A histidine stood among the valines, leucines and isoleucine of a patch of strands, a polar ring in greasy company. That patch was the binding site on our target, a sensory transduction regulator from Thermaceae, and the binder was a 79-residue miniprotein. Every structure and binding effect here was predicted, and none was measured.

The target: MILNQVQPFNRSMLQEVLDTFDLHYLVDKDGDFVVLMRQEGLSGLAILHFVVSGVQGEVFSIVAQVENLPPFPEQELLEKANAWNAGYRWPRAFVKGGRVYLDFHLDLEAGIHPGLLRDMVGRVVAGVGQFVAWMEGKDLGGLFLQLLGSFNSAEESLEC

The starting binder: MVDLSELAKMSFEEIKEVAEEYGYDEDEELIFFGLVILDMPEGDENKKEIEEYLEENGVDVEALKSSLSSLFESIKRRR

Folding the sequences together gives this model.
């Protein structure tokens, strides 16, 4: 994953990207990846699936199932999911069977630059964490500003 | 990285060691065991032991299995 150009997308590229995050991930029987994630101080636990699909393996998906949230009535879950979607670009929140999910999908038939894939994966994973914090009533404004500051701080750290 | 289908062939103690290696907290460990038992056959001694462990920790095993199975089916079916 050192080439600085668009490359064909596949599970090998995705695995290499996941390896850059120093994550412990599981591999399911289809060769897709699963990550369990819980941020310190939060009750909610995210089960993230990184899936390669499509007839040619061209569709990349991240789907997160969130567990251990406070017991919200389904109507309140729907309202919160809608509010999240109105305020954020990624990932999308939705409610199914009384549970909250987040997802993000790319059609990568034309390939993708591995660095871009890494940045998008990182953004979506961070967004899942932000969503869980927001659902638990943590300081959303401070957390949101922290996310923006982290991007700026990362830029400053890379000023070489 | 660890293959779930290979974990499903291991003993309860071996699977628990993987969870410890991964640094899973107590709630992550319970979900992890739920994922592993999805691939274990009915009647497997290790599966029974894991299900008992989950129950001892307050997990509704059938609800967890149903939730995780439904998610996998939904994701894979849309391929």

The histidine was the target's His49, and the binder's fifth helix lay across it. The binder's N-terminus paired backbones with the target strand carrying Val27, while its third helix met the target's Leu36 and Arg38.

We began with Y22Q. The binder's Tyr22 rested on the target's His24 and Leu26 and hydrogen-bonded to the backbone of Tyr25. Predicted affinity, with the starting design as reference, was maintained. Glutamine gave up those contacts for a hydrogen bond to His24, perhaps an even trade.

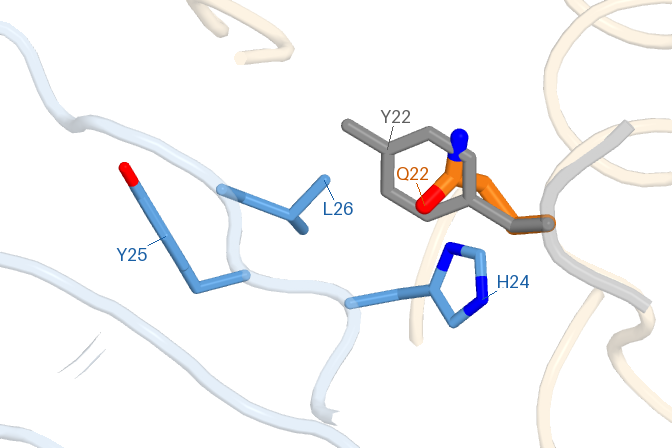
Y22Q beside the target's His24, Tyr25 and Leu26, with the old side chain gray, the new one orange and target residues blue. Each close-up shows one of several predicted models, with close polar atoms joined by dashes; the discussion ignores those that don't recur across predictions.

In the fifth helix, L71Y replaced a leucine lying against the target's His49, Gln65 and Tyr101. The change was expected to leave binding as it was. Tyrosine kept Tyr101 and reached Val63 and Phe94 instead of the other two, apparently relocating the packing without improving it.

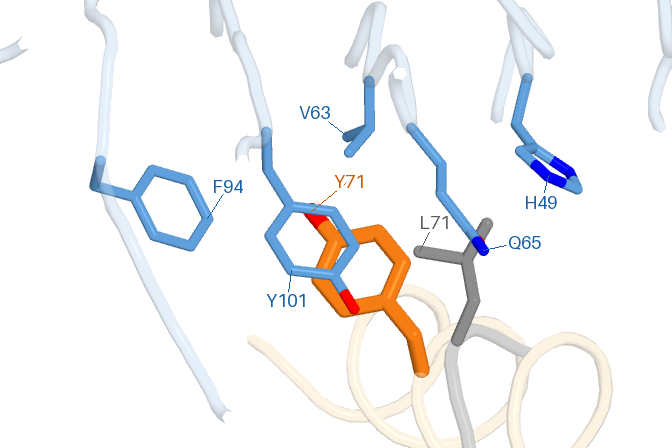
L71Y among the target's His49, Val63, Gln65, Phe94 and Tyr101.

One turn along came I75S, where isoleucine had touched the target's His49, Val51 and Val63. So, this mutant versus the running best: the mutant was predicted to bind tighter. Serine let go of Val51, stayed against the other two and hydrogen-bonded to His49, while the binder's Leu71 gained the target's Ile47. A small polar group may have suited the histidine and let the helix settle. I75S was carried forward.

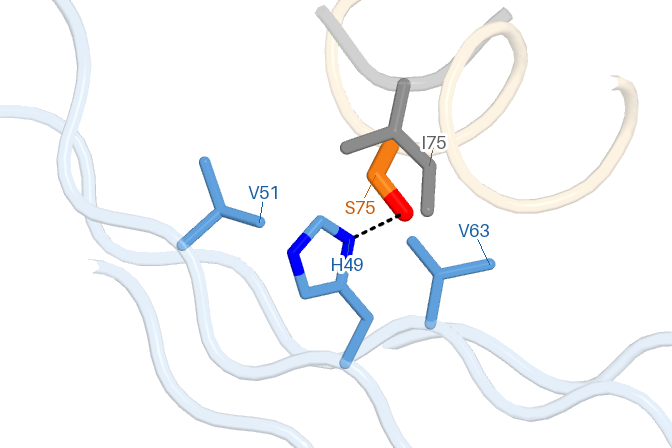
I75S with the target's His49, Val51 and Val63.

S66F enlarged a serine that only grazed the target's Arg99. Computed affinity matched the running best. The ring lay against Arg99, but the binder's Ser67 lost a backbone hydrogen bond to the target's Gln65, possibly cancelling any benefit.

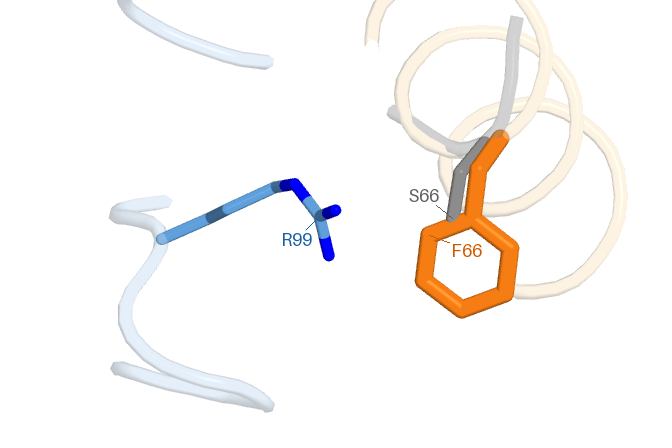
S66F next to the target's Arg99.

The next mutant combined S67Q, S75F and R77I. Ser67 hydrogen-bonded to the target's Gln65, Glu67 and Arg99, Ser75 bonded to His49, and Arg77 sat near the target's like-charged Arg92. Our calculations indicated that the trio strongly disfavored complex formation. Gln67 kept the bonds to Glu67 and Arg99, Ile77 made no lasting contact, and Phe75 left His49 for Val63 and His105. Bulk at 75 was a plausible cause, though it was not isolated.

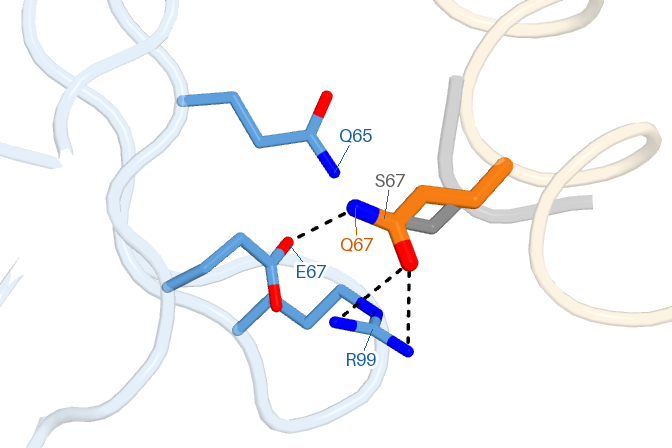
S67Q with the target's Gln65, Glu67 and Arg99.

S5Q lengthened a first-helix serine that had no stable partner on the target. The mutant's predicted binding paralleled the running best. Glutamine reached the target's Lys29, but touching a flexible lysine probably offered little.

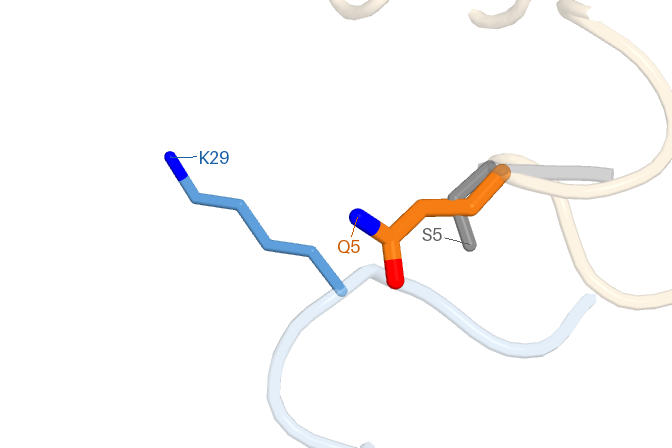
S5Q beside the target's Lys29.

V2S altered a valine whose backbone hydrogen-bonded to the target's Val27. Modelled affinity held level with the running best. Serine made the same bond, as one would expect of a main-chain interaction.

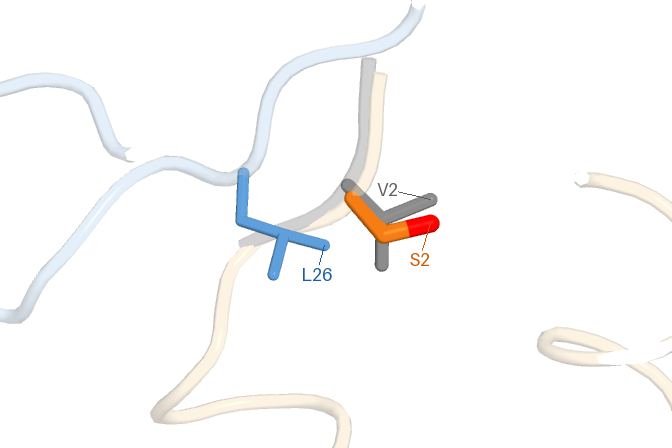
V2S near the target's Leu26.

Y24A, E28A and S75T came together. The binder's Tyr24 leaned on the target's Leu36; Glu28 lay against Leu36, Arg38 and Leu45 and bonded to the Arg38 backbone; Ser75 engaged His49. These changes were expected to weaken binding greatly. Ala24 lost its contact and Ala28 only brushed its former partners, whereas Thr75 kept the His49 bond and added Val51. Stripping the cover from Leu36 may have been costly, but threonine could have shared the blame.

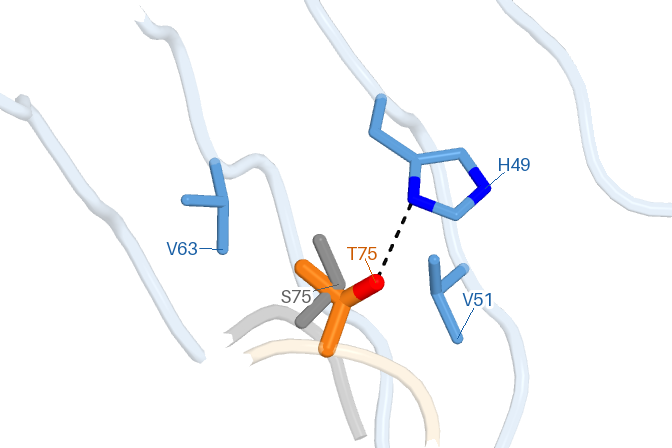
S75T with the target's His49, Val51 and Val63.

Another mutant joined S70D, L71I and S75V. Ser70 hydrogen-bonded to the target's Tyr101, Leu71 touched Ile47, Val63, Gln65 and Tyr101, and Ser75 bonded to His49. Against the running best, the mutant was predicted to bind more weakly. Asp70 found no steady partner, Ile71 touched only His49 and Tyr101, and Val75 met His49, Val51 and Val63 without a hydroxyl to offer. Lost hydrogen bonds or thinner packing could each have contributed.

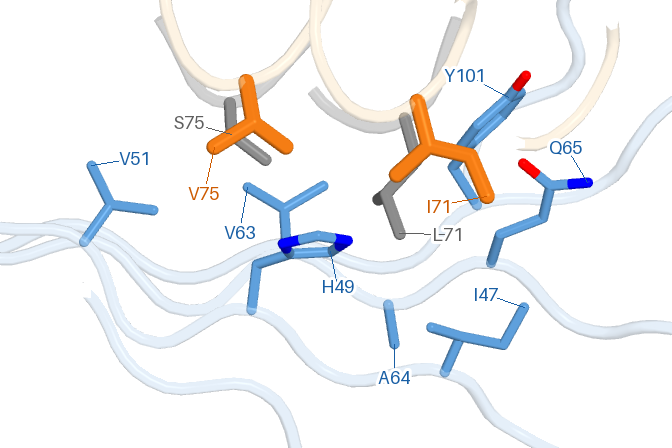
L71I and S75V facing the target's Ile47, His49, Val51, Val63, Gln65 and Tyr101.

S67N revisited the serine bonded to the target's Gln65, Glu67 and Arg99. Predicted affinity matched the running best. Asparagine kept the backbone bond to Gln65 and the bond to Arg99, suggesting that the full polar network was dispensable.

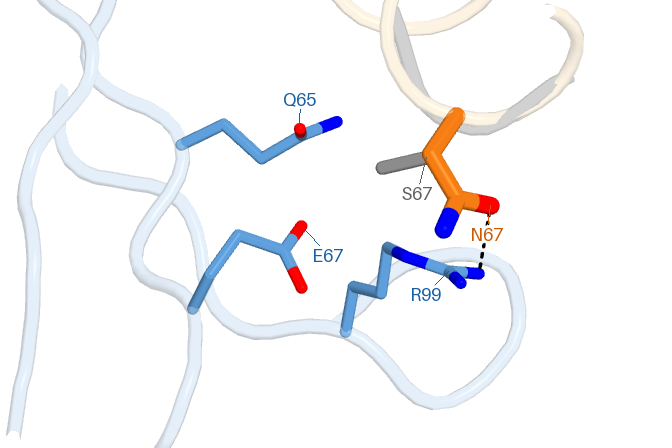
S67N with the target's Gln65, Glu67 and Arg99.

R77M removed the binder's positive charge near the target's Arg92. Our calculations indicated that it was neutral toward complex formation. Methionine made no lasting contact, and any repulsion it relieved was presumably small.

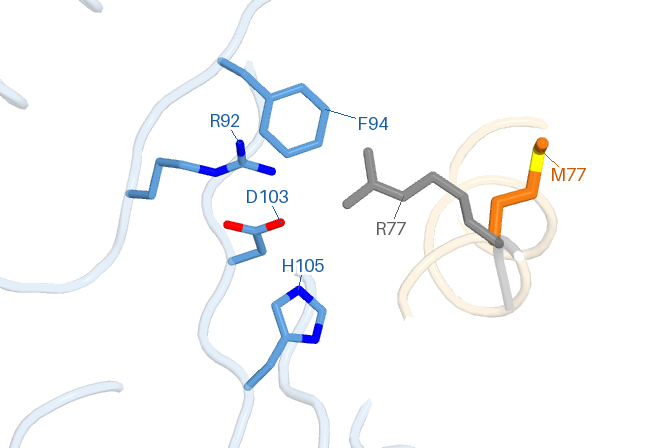
R77M near the target's Arg92, Phe94, Asp103 and His105.

In the third helix, F32M replaced a ring resting on the target's Leu26. Modelled binding paralleled the running best. Methionine only skimmed Leu26 and Leu36, so close packing by that ring seemed unnecessary.

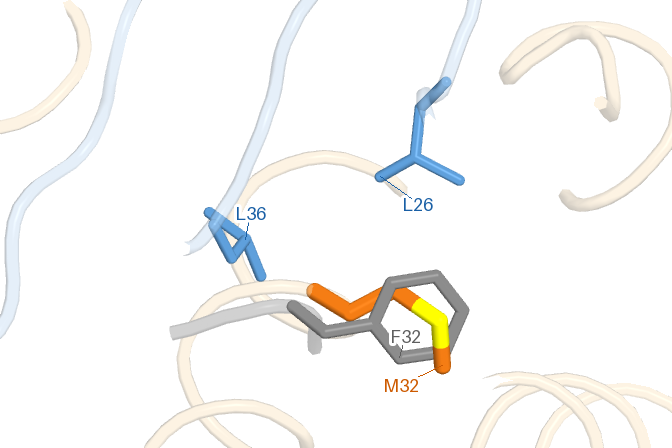
F32M with the target's Leu26 and Leu36.

Then came L4W, E21T and S75I. Leu4 lay along the target's Leu26, Val27 and Asp28 and paired backbones with Val27, Glu21 grazed His24, and Ser75 bonded to His49. Predicted affinity fell sharply relative to the running best. Trp4 kept the pairing but traded Leu26 for Val34, and Thr21 still only grazed His24. Ile75 regained Val51 without the His49 bond, and the binder's Leu71 lost Ile47 and Val63. Undoing the earlier serine change likely explained part of the drop, although tryptophan may have added to it.

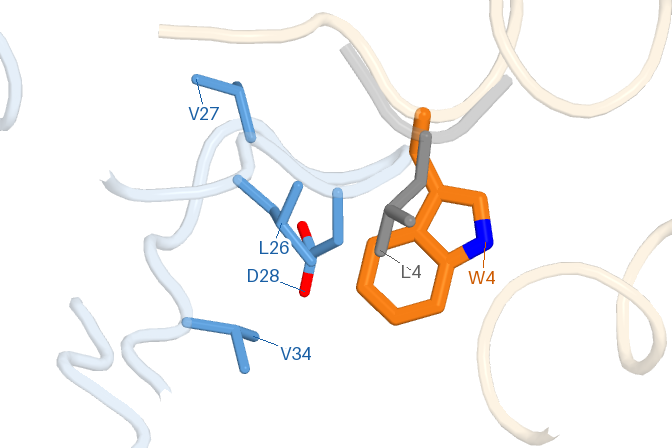
L4W with the target's Leu26, Val27, Asp28 and Val34.

M1S, E28Q and L71F formed the next mutant. Met1 touched the target's Tyr25 and Val27, Glu28 lay against Leu36, Arg38 and Leu45, and Leu71 sat on Ile47, Val63, Gln65 and Tyr101. The combination was expected to improve binding. Ser1 kept only Tyr25. Gln28 stayed against Arg38 and Leu45 but moved its hydrogen bond from the Arg38 backbone to that of Leu36. Phe71 kept leucine's partners and added His49 and Ala64, and the binder's Asp27 gained a bond to the target's Asn68.

A flat, nonpolar ring may have covered the strands more fully. Still, tyrosine there had brought no predicted gain on the starting design, and no single change could be credited. All three were carried forward.

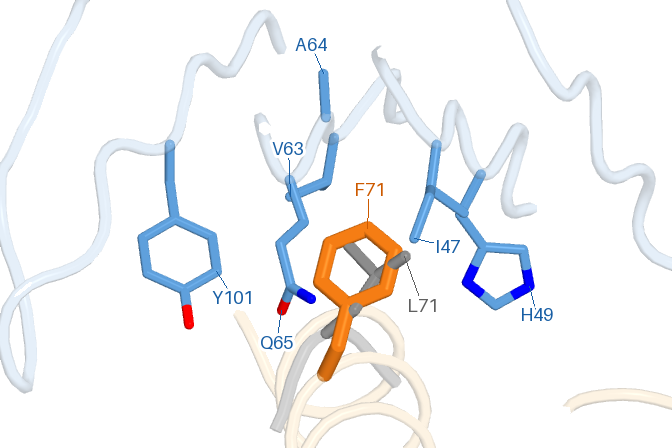
L71F among the target's Ile47, His49, Val63, Ala64, Gln65 and Tyr101.

S74T added a methyl group to a serine that scarcely reached the target's Lys96. So, this mutant versus the running best: they were predicted to bind about the same. Threonine bonded to Lys96 and touched Phe94 and Tyr101, but the binder's Phe71 lost Val63 and Tyr101, perhaps offsetting the gain.

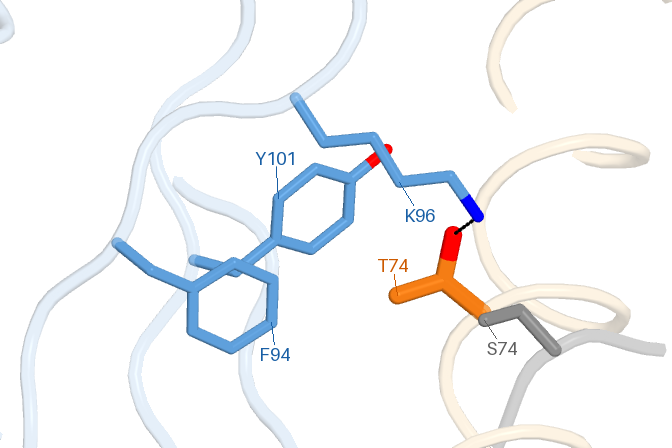
S74T with the target's Phe94, Lys96 and Tyr101.

We then saw V2I and D27E together with S74T. Val2 paired backbones with the target's Val27, Asp27 formed a salt bridge with Arg38 and a hydrogen bond with Asn68, and Ser74 grazed Lys96. Computed affinity matched the running best. Ile2 kept the pairing, and the binder's Glu27 kept Asn68 but lost the salt bridge. Thr74 made the same contacts as before, again seemingly at the expense of Phe71's packing.

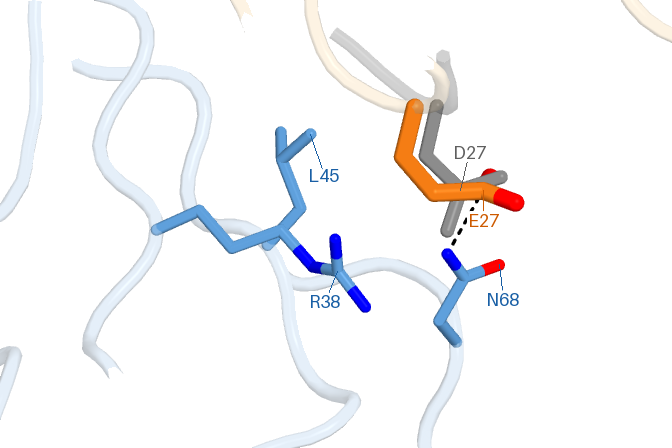
D27E, from the combined mutant, with the target's Arg38, Leu45 and Asn68.

D27E also came alone, lengthening the aspartate that engaged the target's Arg38 and Asn68. Our calculations indicated that it was neutral toward complex formation. Glutamate still touched Arg38 and bonded to Asn68, so the missing salt bridge apparently mattered little, perhaps because the binder's Asp25 offered Arg38 another.

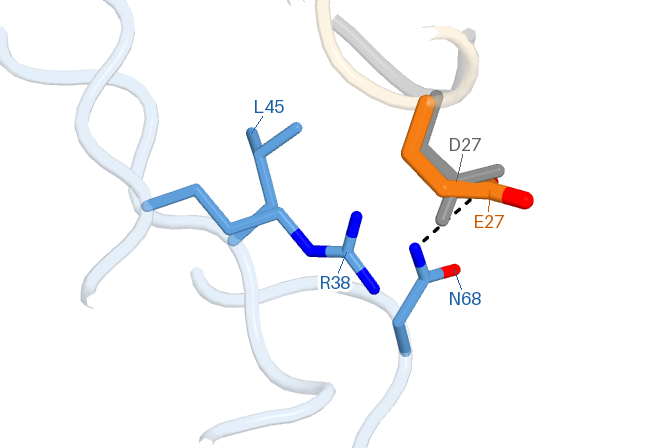
D27E alone, with the target's Arg38, Leu45 and Asn68.

S5Q returned on the updated running best, where Ser5 still lacked a steady partner. Predicted binding paralleled that design. Glutamine again met the target's Lys29, a contact that seemed too peripheral to count.

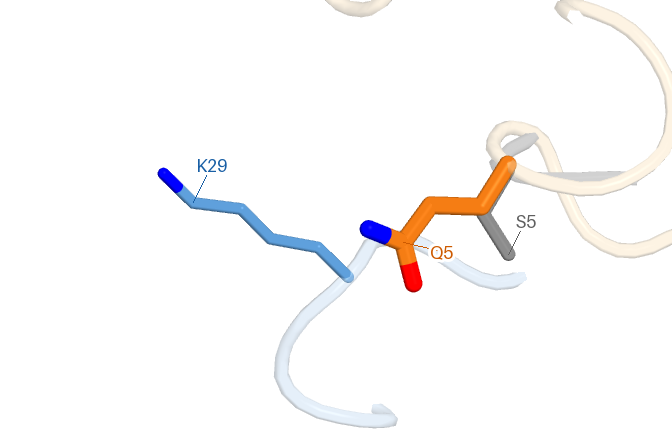
S5Q in the updated binder, beside the target's Lys29.

The best design overall carried M1S, E28Q, L71F and I75S. It was predicted to bind far better than the start, with a confidently modelled interface.

Its sequence: SVDLSELAKMSFEEIKEVAEEYGYDEDQELIFFGLVILDMPEGDENKKEIEEYLEENGVDVEALKSSLSSFFESSKRRR

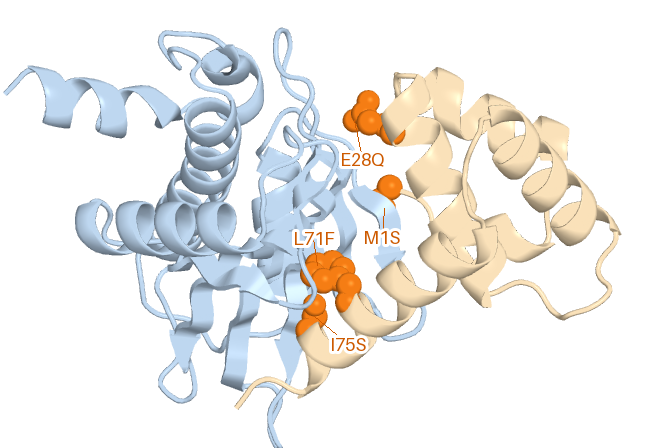
The final complex, with the target pale blue, the binder pale orange and side chains differing from the start as orange spheres.

So what did this target want? The predictions favored a small serine at binder position 75, against the target's His49, although their hydrogen bond was not evident in the final model. Beside it they favored broad hydrophobic cover, with the binder's Phe71 and Phe72 spread over the target's Val34, Ile47, His49, Val63 and Tyr101. Phe71 earned its place only in company with Ser1 and Gln28.

Around that center, the favored design paired binder residues 2 and 4 with the backbone of the target's Val27, and covered the target's Leu36 with Tyr24 and Ile31, with polar Gln28 bonding to its backbone. Charges were complementary: the binder's Asp25 and Asp27 faced the target's Arg38, and its Lys76 faced the target's Asp28, Asp30 and Asp32.

The predictions argued against larger or branched side chains at 75, though only isoleucine was compared with serine in isolation. They also cautioned against cutting both 24 and 28 to alanine, and against Trp4, Asp70 and Ile71, each seen only in combination. Extra contacts from positions 5, 66 and 74 brought no predicted gain.